Scientist: The target is the cellobiose-specific IIB component of the PTS system, from Bacillaceae: MKRILLACSAGMSTSMVVSKMKKAAETLGEEYYIYAIPEGAIEEELQAHHDEVVVIMLGPQVRFARRATEKRAAPYGIPVDVMDVRLYGTADGEKLLQKALQLAKQRQ

Our starting nanobody, numbered sequentially along its chain, is: EVKLVESGGGLVQPGGSLRLSCAASGSISSLFIMGWYRQTPGKQRDLVADIDRKGYTMYGDSVKGRFTISRDNTKNTVYLQMNSLKPEDTAVYYCYGMNFAGNLYWGQGTQVTVSS

Structure prediction before any mutation:
């Protein structure tokens, strides 16, 4: 199953964003594992699941990690982006999913 | 309660420059990210630029190289220097801030019009 990996800061909740993105994926009839981990866990997650991860979406609060995350994901061809502050703050799961899927297609 | 007060908008000819300011006030200056979105009629707000407390910046693709965002943490103020302005930069510019929990705060907006 393809994975859409969201990364956030420790102690921050992205559960609403994940829930809204899952509902949007159901409406499209697409099967993705959409989940969030702490930003510091990205390297270990890629070691375990890089073949399944199709895109990494960083929360705005951890955007300092963008360049390092891009370097870690580059050997696997996994695109990385920072979630738009407005979309994250309003939990716009449909548009966040659309952006994630657009980026995942660029992987090819 | 955090309040954002914008200034510096106006009318300018193509190729001109403007500087926007946005000051945060309220009980606690806890905004981690401060910056600007802009909106043209009938469209969604688009990122112009933002900067976090550590100085990491992001820019919209259409403004890279022309706009510069800066922040004075001692005054809780963010500045947007807009150079080489084009008619397509015409919009209402909204200051925004996000605290570390992810809560958004918006200013009232200031009109920037680029026209001959």
């Amino acid at each position: 199953m393809k994975r859409i990996l969201l990364a956030c800061s420790a102690g921050m909740s992205t559960s609403m964003v994940v829930s809204k993105m899952k509902k949007a994926a159901e409406t499209l009839g697409e099967e993705y594992y959409i989940y969030a981990i702490p930003e510091g866990a990205i390297e270990e997650e890629l070691q375990a699941h890089h073949d399944e991860v199709v895109v990494i979406m960083l929360g705005p609060q951890v955007r300092f990690a963008r360049r390092a995350t891009e370097k870690r994901a580059a050997p696997y061809g996994i695109p990385v982006d920072v979630m738009d502050v407005r979309l994250y703050g309003t939990a716009d799961g449909e548009k966040l999913l659309q952006k994630a899927l657009q980026l995942a297609k660029q992987r090819q | 309660e955090v309040k954002l007060v914008e200034s510096g908008g106006g009318l300018v000819q193509p190729g001109g420059s403007l500087r926007l300011s946005c000051a945060a006030s309220g009980s606690i200056s806890s905004l981690f990210i401060m910056g600007w979105y802009r909106q043209t009629p009938g469209k969604q707000r688009d990122l112009v630029a933002d900067i976090d407390r550590k100085g990491y910046t992001m820019y919209g693709d259409s403004v890279k190289g022309r706009f510069t965002i800066s922040r004075d943490n001692t005054k809780n103020t963010v500045y947007l220097q807009m150079n080489s302005l084009k008619p397509e930069d015409t919009a209402v510019y909204y200051c925004y801030g996000m605290n570390f929990a992810g809560n958004l705060y918006w200013g009232q907006g200031t009109q920037v019009t680029v026209s001959s």

Colleague: Every structure and binding effect we discuss is a computer prediction, not a laboratory measurement.

Scientist: The first step makes Met98Tyr and Gly102Lys in the binder's CDR3 loop. What happens?

Colleague: The pair is predicted to be harmful, so the starting design remains the incumbent, our best so far. A flexible side chain becomes aromatic, and glycine gives way to a long, charged residue. Neither design is placed reliably on the target, so contacts cannot explain the loss.

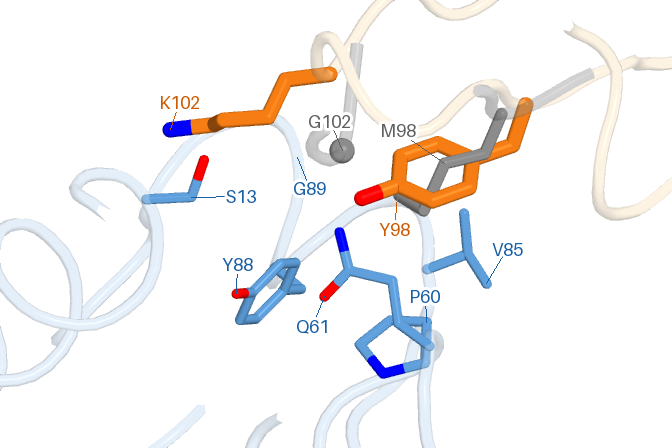
Met98Tyr and Gly102Lys are shown with target Pro60, Gln61, Val85 and Tyr88, with old side chains gray, new ones orange and target residues blue. Each close-up shows one of several predicted models, with close polar atoms joined by dashes; only those that persist from model to model count as bonds in the text.

Scientist: What about Met98Phe with Phe100Lys, in the same loop?

Colleague: Those are predicted to be harmless, but bring no gain and are not kept. Unlike the incumbent, this variant has a definite placement: binder Phe98 rests against target Pro60, Gln61, Val85 and Tyr88, while binder Lys100 grazes target Gln61. That largely nonpolar patch seems a reasonable home for a phenyl ring.

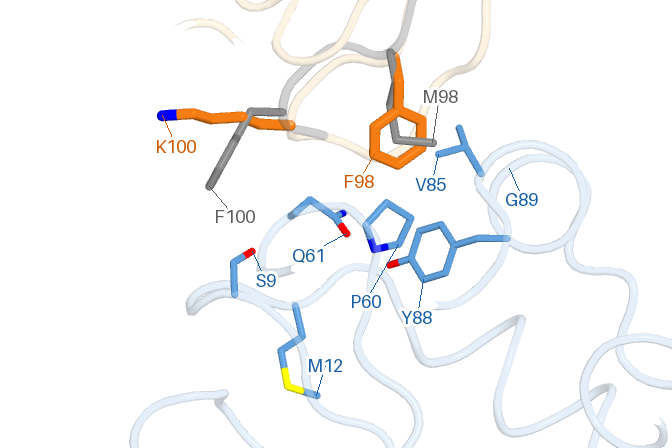
Met98Phe and Phe100Lys appear with target Pro60, Gln61, Val85 and Tyr88.

Scientist: And Phe32Leu in CDR1 with Phe100Met in CDR3?

Colleague: By the model, binding is about as likely as before, and the incumbent stays. Both swaps remove an aromatic ring while keeping a hydrophobic side chain. Neither design has a dependable placement that would show what those side chains touch.

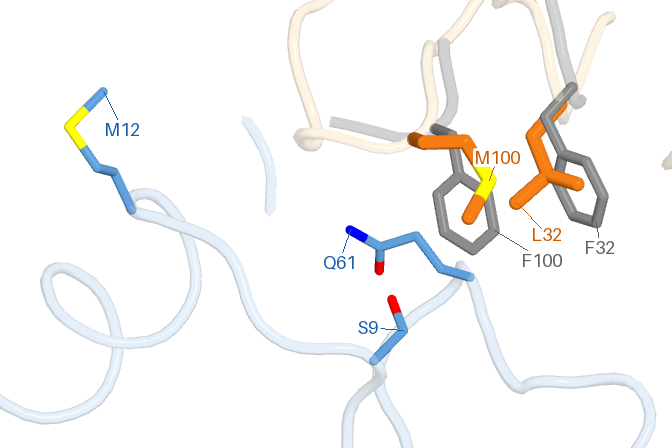
Phe32Leu and Phe100Met are drawn with target Ser9, Met12 and Gln61.

Scientist: Suppose Phe32Tyr comes with Tyr56Ile in CDR2.

Colleague: The predicted effect is neutral, so neither is adopted. Where the incumbent offers no trustworthy contacts, binder Ile56 now makes a backbone hydrogen bond to target Arg63 and leans on target Phe64, a natural partner for a nonpolar side chain. Binder Tyr32 finds no consistent partner despite its added hydroxyl.

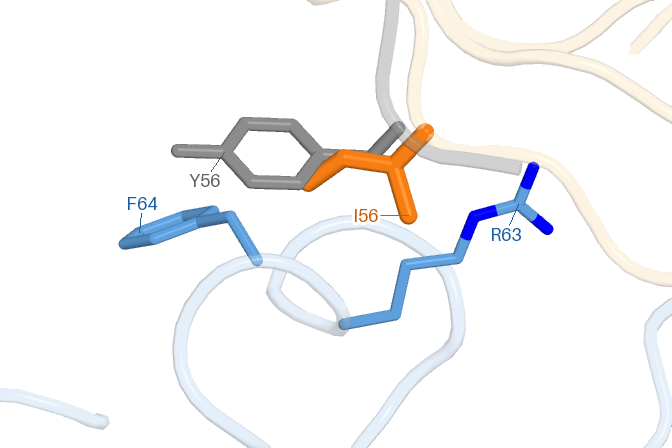
Tyr56Ile is shown with target Arg63 and Phe64.

Scientist: How do Ile33Gln in CDR1 and Tyr96Trp in CDR3 fare?

Colleague: That design is less likely to bind, by the model, and is dropped. Binder position 33 turns polar and position 96 gains a larger ring. Either could be responsible, and there is no reliable complex before or after to consult.

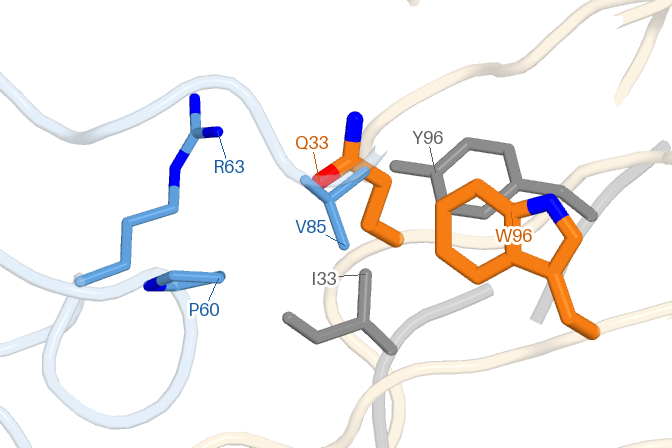
Ile33Gln and Tyr96Trp appear with target Pro60, Arg63 and Val85.

Scientist: What if the same positions take Ile33Asp and Tyr96Glu?

Colleague: These swaps are also predicted to be harmful, leaving the incumbent in place. Two largely hydrophobic side chains become negatively charged. This step and the previous one both make binder position 33 polar, which may be costly, but the accompanying swaps and uncertain placement leave that unproven.

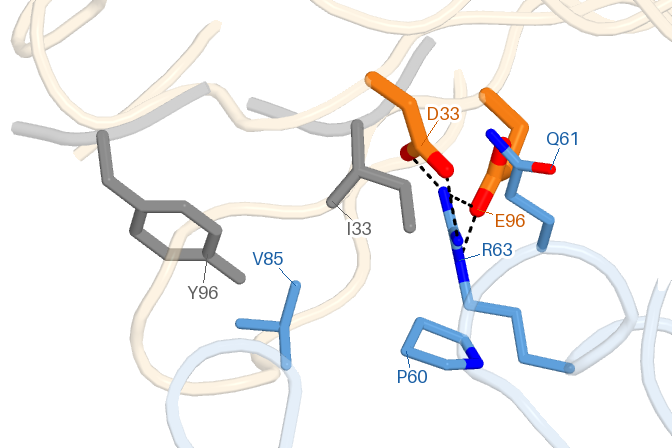
Ile33Asp and Tyr96Glu are drawn with target Pro60, Gln61, Arg63 and Val85.

Scientist: Next come Tyr96Arg and Gly102Ile, both in CDR3.

Colleague: The model makes this variant less likely to bind, so it is set aside. A positive charge replaces a ring, and a branched side chain restricts a formerly flexible backbone position. With neither complex well defined, the cause stays open.

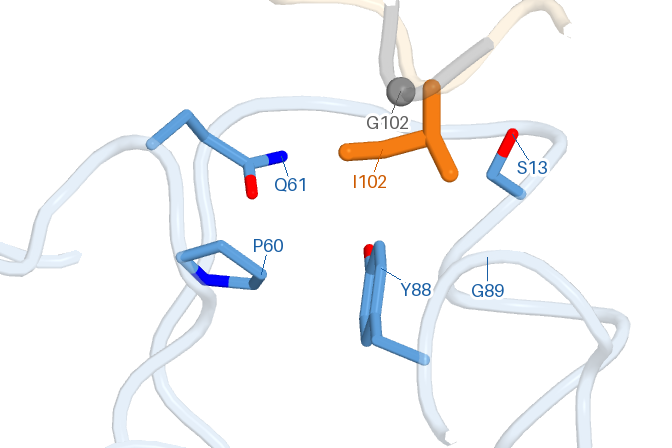
Gly102Ile is shown with target Ser13, Gln61, Tyr88 and Gly89.

Scientist: What do Met58Trp in CDR2 and Phe100Trp in CDR3 do?

Colleague: Together they are predicted to be harmful, and the incumbent holds. Tryptophan offers a broad surface for packing but needs room. The binder still has no settled position on the target, so I cannot point to a particular clash.

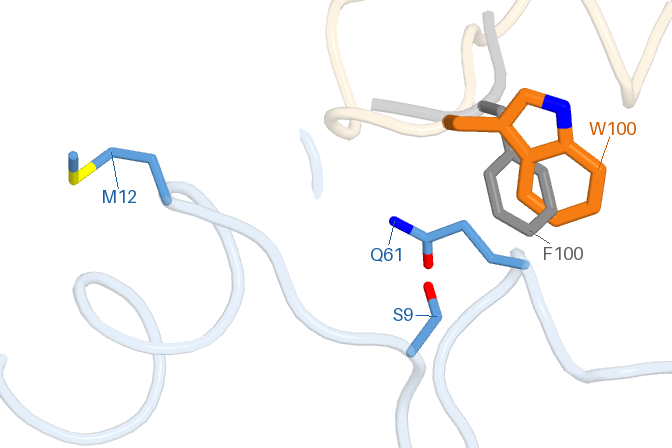
Phe100Trp appears with target Ser9, Met12 and Gln61.

Scientist: And Phe32Tyr again, now with Leu104Gln in CDR3?

Colleague: Binding becomes less likely, by the model, and neither swap is kept. Phe32Tyr belongs to an earlier neutral pair, so suspicion falls on trading the binder's hydrophobic Leu104 for a polar amide. That is only an inference, with no dependable contacts on either side of the comparison.

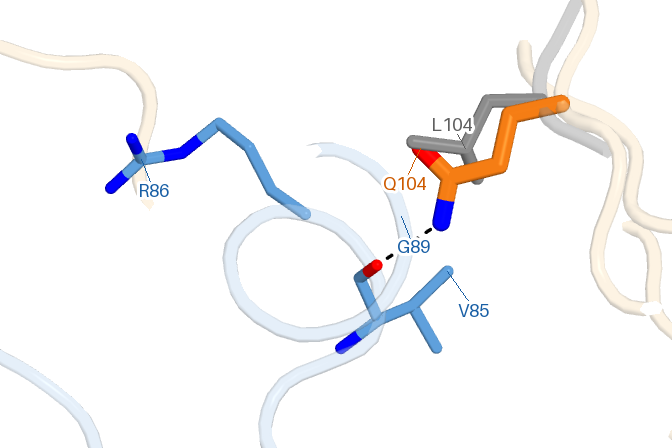
Leu104Gln is drawn with target Val85, Arg86 and Gly89.

Scientist: How about Arg53Lys in CDR2 with Phe100Arg in CDR3?

Colleague: This pair is predicted to be helpful, and the design becomes the incumbent. The previously uncertain binder now has a defined placement, with its Arg100 making a backbone hydrogen bond to Gln61 in a target loop. Binder Lys53 keeps the positive charge but has no consistent contact. That points toward position 100, although the swaps are not tested separately and a backbone bond does not explain why arginine would suit.

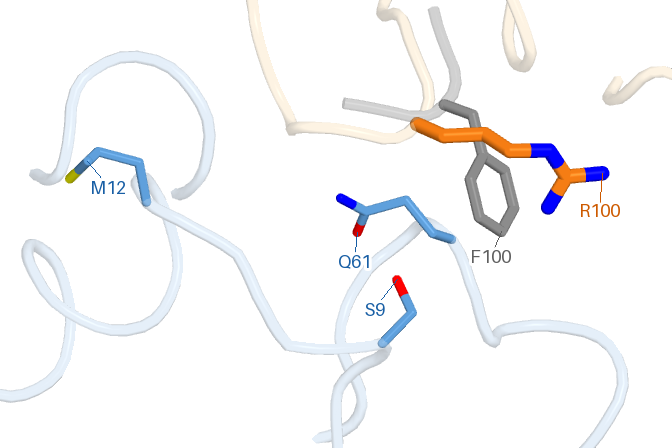
Phe100Arg is shown with target Ser9, Met12 and Gln61.

Scientist: From that incumbent, what follows from Gly102Asn and Leu104Trp in CDR3?

Colleague: The result is far less likely to bind, by the model, and is discarded. In the incumbent, binder Gly102 brushes target Ser13, Gln61, Tyr88 and Gly89, and binder Leu104 sits against that same Gly89, in a helix. After the swaps, the reliable placement is gone. Both add bulk where the loop runs close to the target, so crowding is plausible.

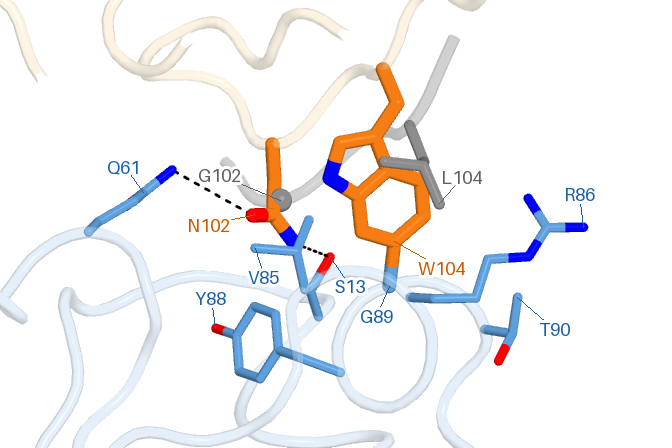
Gly102Asn and Leu104Trp appear with target Ser13, Gln61, Val85, Tyr88 and Gly89.

Scientist: Staying in that loop, what about Ala101Met and Gly102Lys?

Colleague: They are predicted to be harmful, so the incumbent stands. Binder Ala101 has a backbone hydrogen bond to target Ser13, with binder Gly102 skimming the surface beside it. With two long side chains there, the complex becomes uncertain. Lysine, isoleucine and asparagine at 102 all appear in losing designs, suggesting that glycine's small size or flexibility matters, though each comes with a second swap.

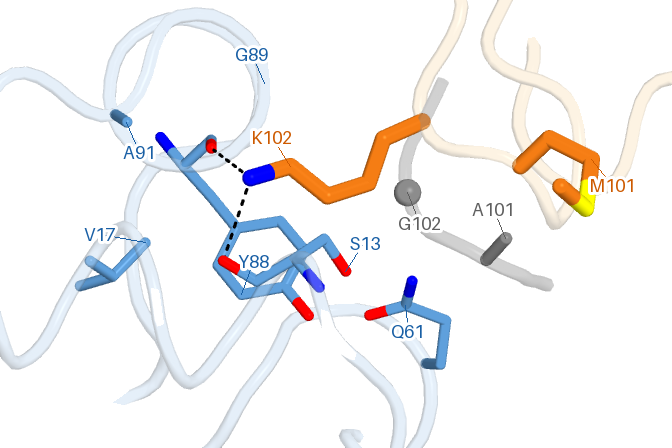
Ala101Met and Gly102Lys are drawn with target Ser13, Val17, Gln61 and Tyr88.

Scientist: What is the verdict on Ile33Leu in CDR1 and Asp50Tyr in CDR2?

Colleague: They are predicted to be very harmful and are not carried forward. Binder Ile33 nestles against target Pro60 and Arg63, while binder Asp50 forms a salt bridge with that arginine. The variant cannot be placed with confidence. Tyrosine removes the negative charge and adds bulk, a likely cause, although leucine's different branching may also disturb the fit.

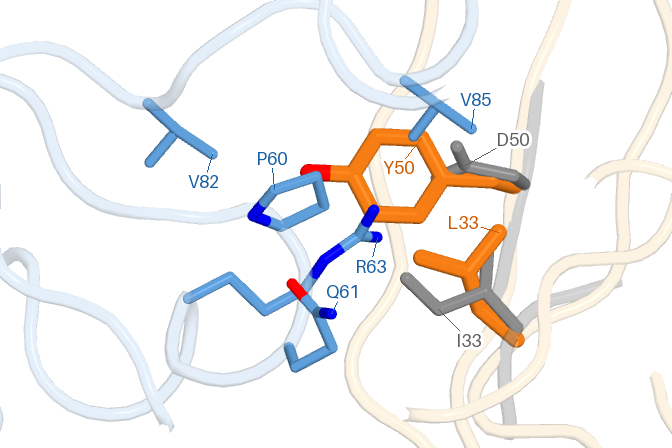
Ile33Leu and Asp50Tyr, with the variant overlaid on the earlier design's pose, are shown with target Pro60, Arg63, Val82 and Val85.

Scientist: Then Lys54Asn in CDR2 with Tyr96His in CDR3?

Colleague: By the model, this design is far more likely to bind, and it takes over as incumbent. Binder Lys54 only grazes target Phe64, and its replacement has no steady partner. Binder Tyr96 presses on target Val85, which the smaller histidine hardly reaches.

The new contacts arise in the binder's framework. Its Tyr37 now lies against target Asp84 and hydrogen-bonds to the backbone of target Val85, and its Arg45 makes a backbone hydrogen bond to target Arg86. Perhaps the smaller ring lets the framework approach, or losing lysine's charge suits this arginine-bearing surface. Neither swap can take sole credit.

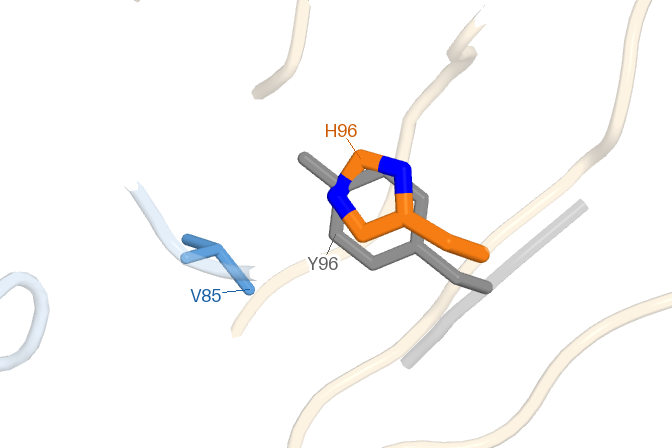
Tyr96His appears with target Val85.

Scientist: What happens with Tyr56Phe in CDR2 and His96Val in CDR3?

Colleague: The combination is predicted to be helpful, and both swaps join the incumbent. Binder Phe56 keeps tyrosine's backbone hydrogen bond to target Arg63 and its packing against target Arg63 and Phe64, so the hydroxyl seems dispensable. Binder Val96 loses even histidine's light touch on target Val85. These contacts do not explain the gain.

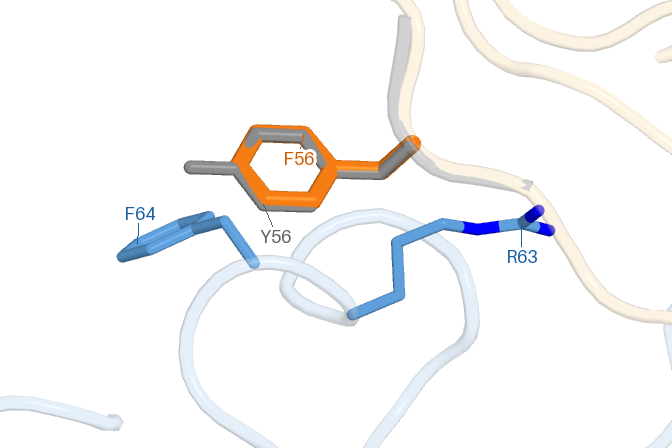
Tyr56Phe is drawn with target Arg63 and Phe64.

Scientist: And Thr57Leu in CDR2 with Asn99Thr in CDR3?

Colleague: This step is predicted to be harmless, with no advantage, so the incumbent is unchanged. Binder position 57 just brushes target Arg63 as either threonine or leucine. Binder position 99 goes from no regular contact to a glancing one with target Gln61. Both seem peripheral, which may explain the tolerance.

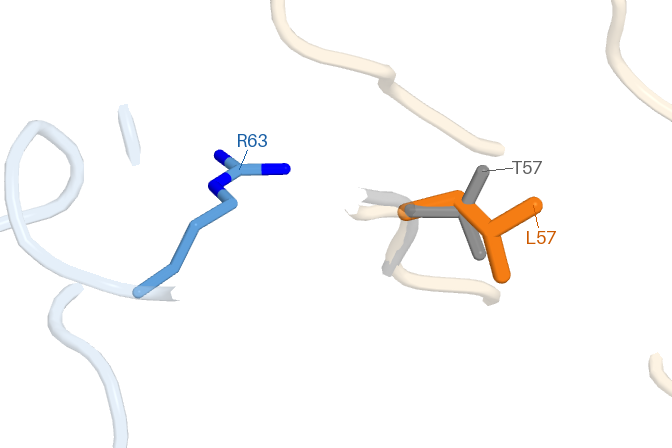
Thr57Leu is shown with target Arg63.

Scientist: What about Asp52Gly in CDR2 and Arg100Gly in CDR3?

Colleague: That variant is much less likely to bind, by the model, and is rejected. In the incumbent, binder Asp52 lies against target Arg63, and binder Arg100 has its backbone bond to target Gln61. With the glycines, no convincing placement remains. Glycine can still form backbone bonds, so looser loops or the loss of an acidic neighbor for the target's arginine are plausible explanations.

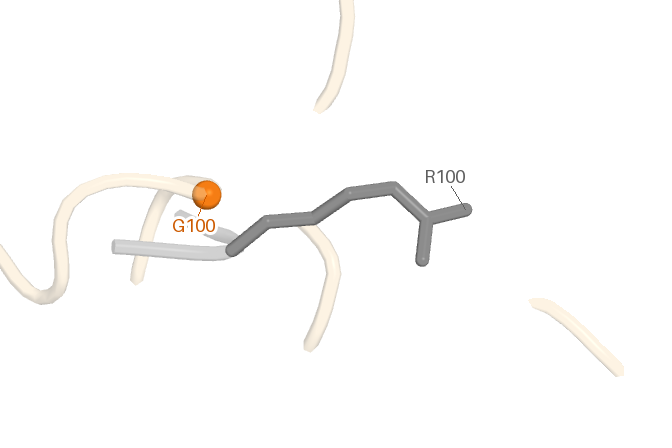
Arg100Gly is shown with the variant overlaid on the earlier design's pose, with no target residue near enough to draw.

Scientist: Which design is best overall?

Colleague: The incumbent carrying Arg53Lys, Lys54Asn, Tyr56Phe, Tyr96Val and Phe100Arg. By the model, it is far more likely to bind than the start, and its interface is confidently predicted. Its sequence is: EVKLVESGGGLVQPGGSLRLSCAASGSISSLFIMGWYRQTPGKQRDLVADIDKNGFTMYGDSVKGRFTISRDNTKNTVYLQMNSLKPEDTAVYYCVGMNRAGNLYWGQGTQVTVSS

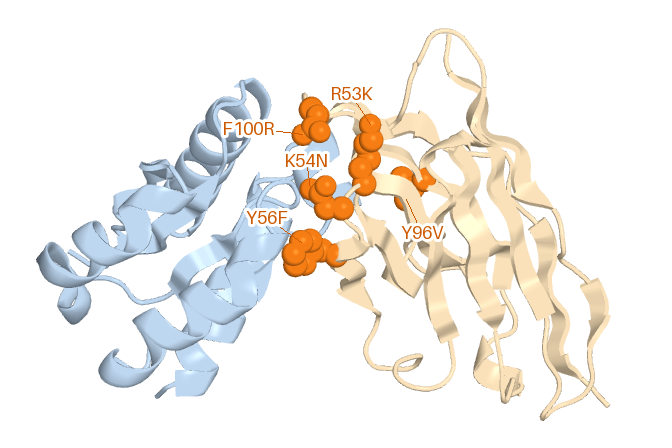
The whole final complex shows the target in pale blue and the binder in pale orange, with side chains that differ from the start as orange spheres.

Scientist: So what does this target want from a binder?

Colleague: The predictions favor surrounding target Arg63 with acidic and nonpolar side chains. Binder Asp50 supplies the salt bridge, while binder Asp52, Ile33 and Phe56 pack around it. Position 56 also meets target Phe64, and does so as tyrosine, phenylalanine or isoleucine.

They also favor hydrophobic cover nearby. Binder Ile33 and Met98 both meet target Pro60 and Val85, binder Met58 meets target Val82, and binder Leu104 lies across target Val85, Arg86 and Gly89. Target Gln61 receives packing from binder Phe32 and Met98, plus a backbone bond from binder position 100, where only arginine features in an improving swap.

The binder's framework adds polar contacts: its Tyr37 hydrogen-bonds to target Asp84 and the adjoining backbone, its Gln44 to target Arg86 and Lys95, and its Arg45, through a backbone bond, to target Arg86, on which binder Trp106 also rests.

The favored designs have a neutral residue at binder position 54 and a modest, uncharged one at 96. The predictions argue against enlarging binder Gly102, making Ile33 polar, replacing Leu104 with glutamine or tryptophan, losing Asp50, or putting glycines at 52 and 100. Since every swap comes paired, each single-position preference remains an inference.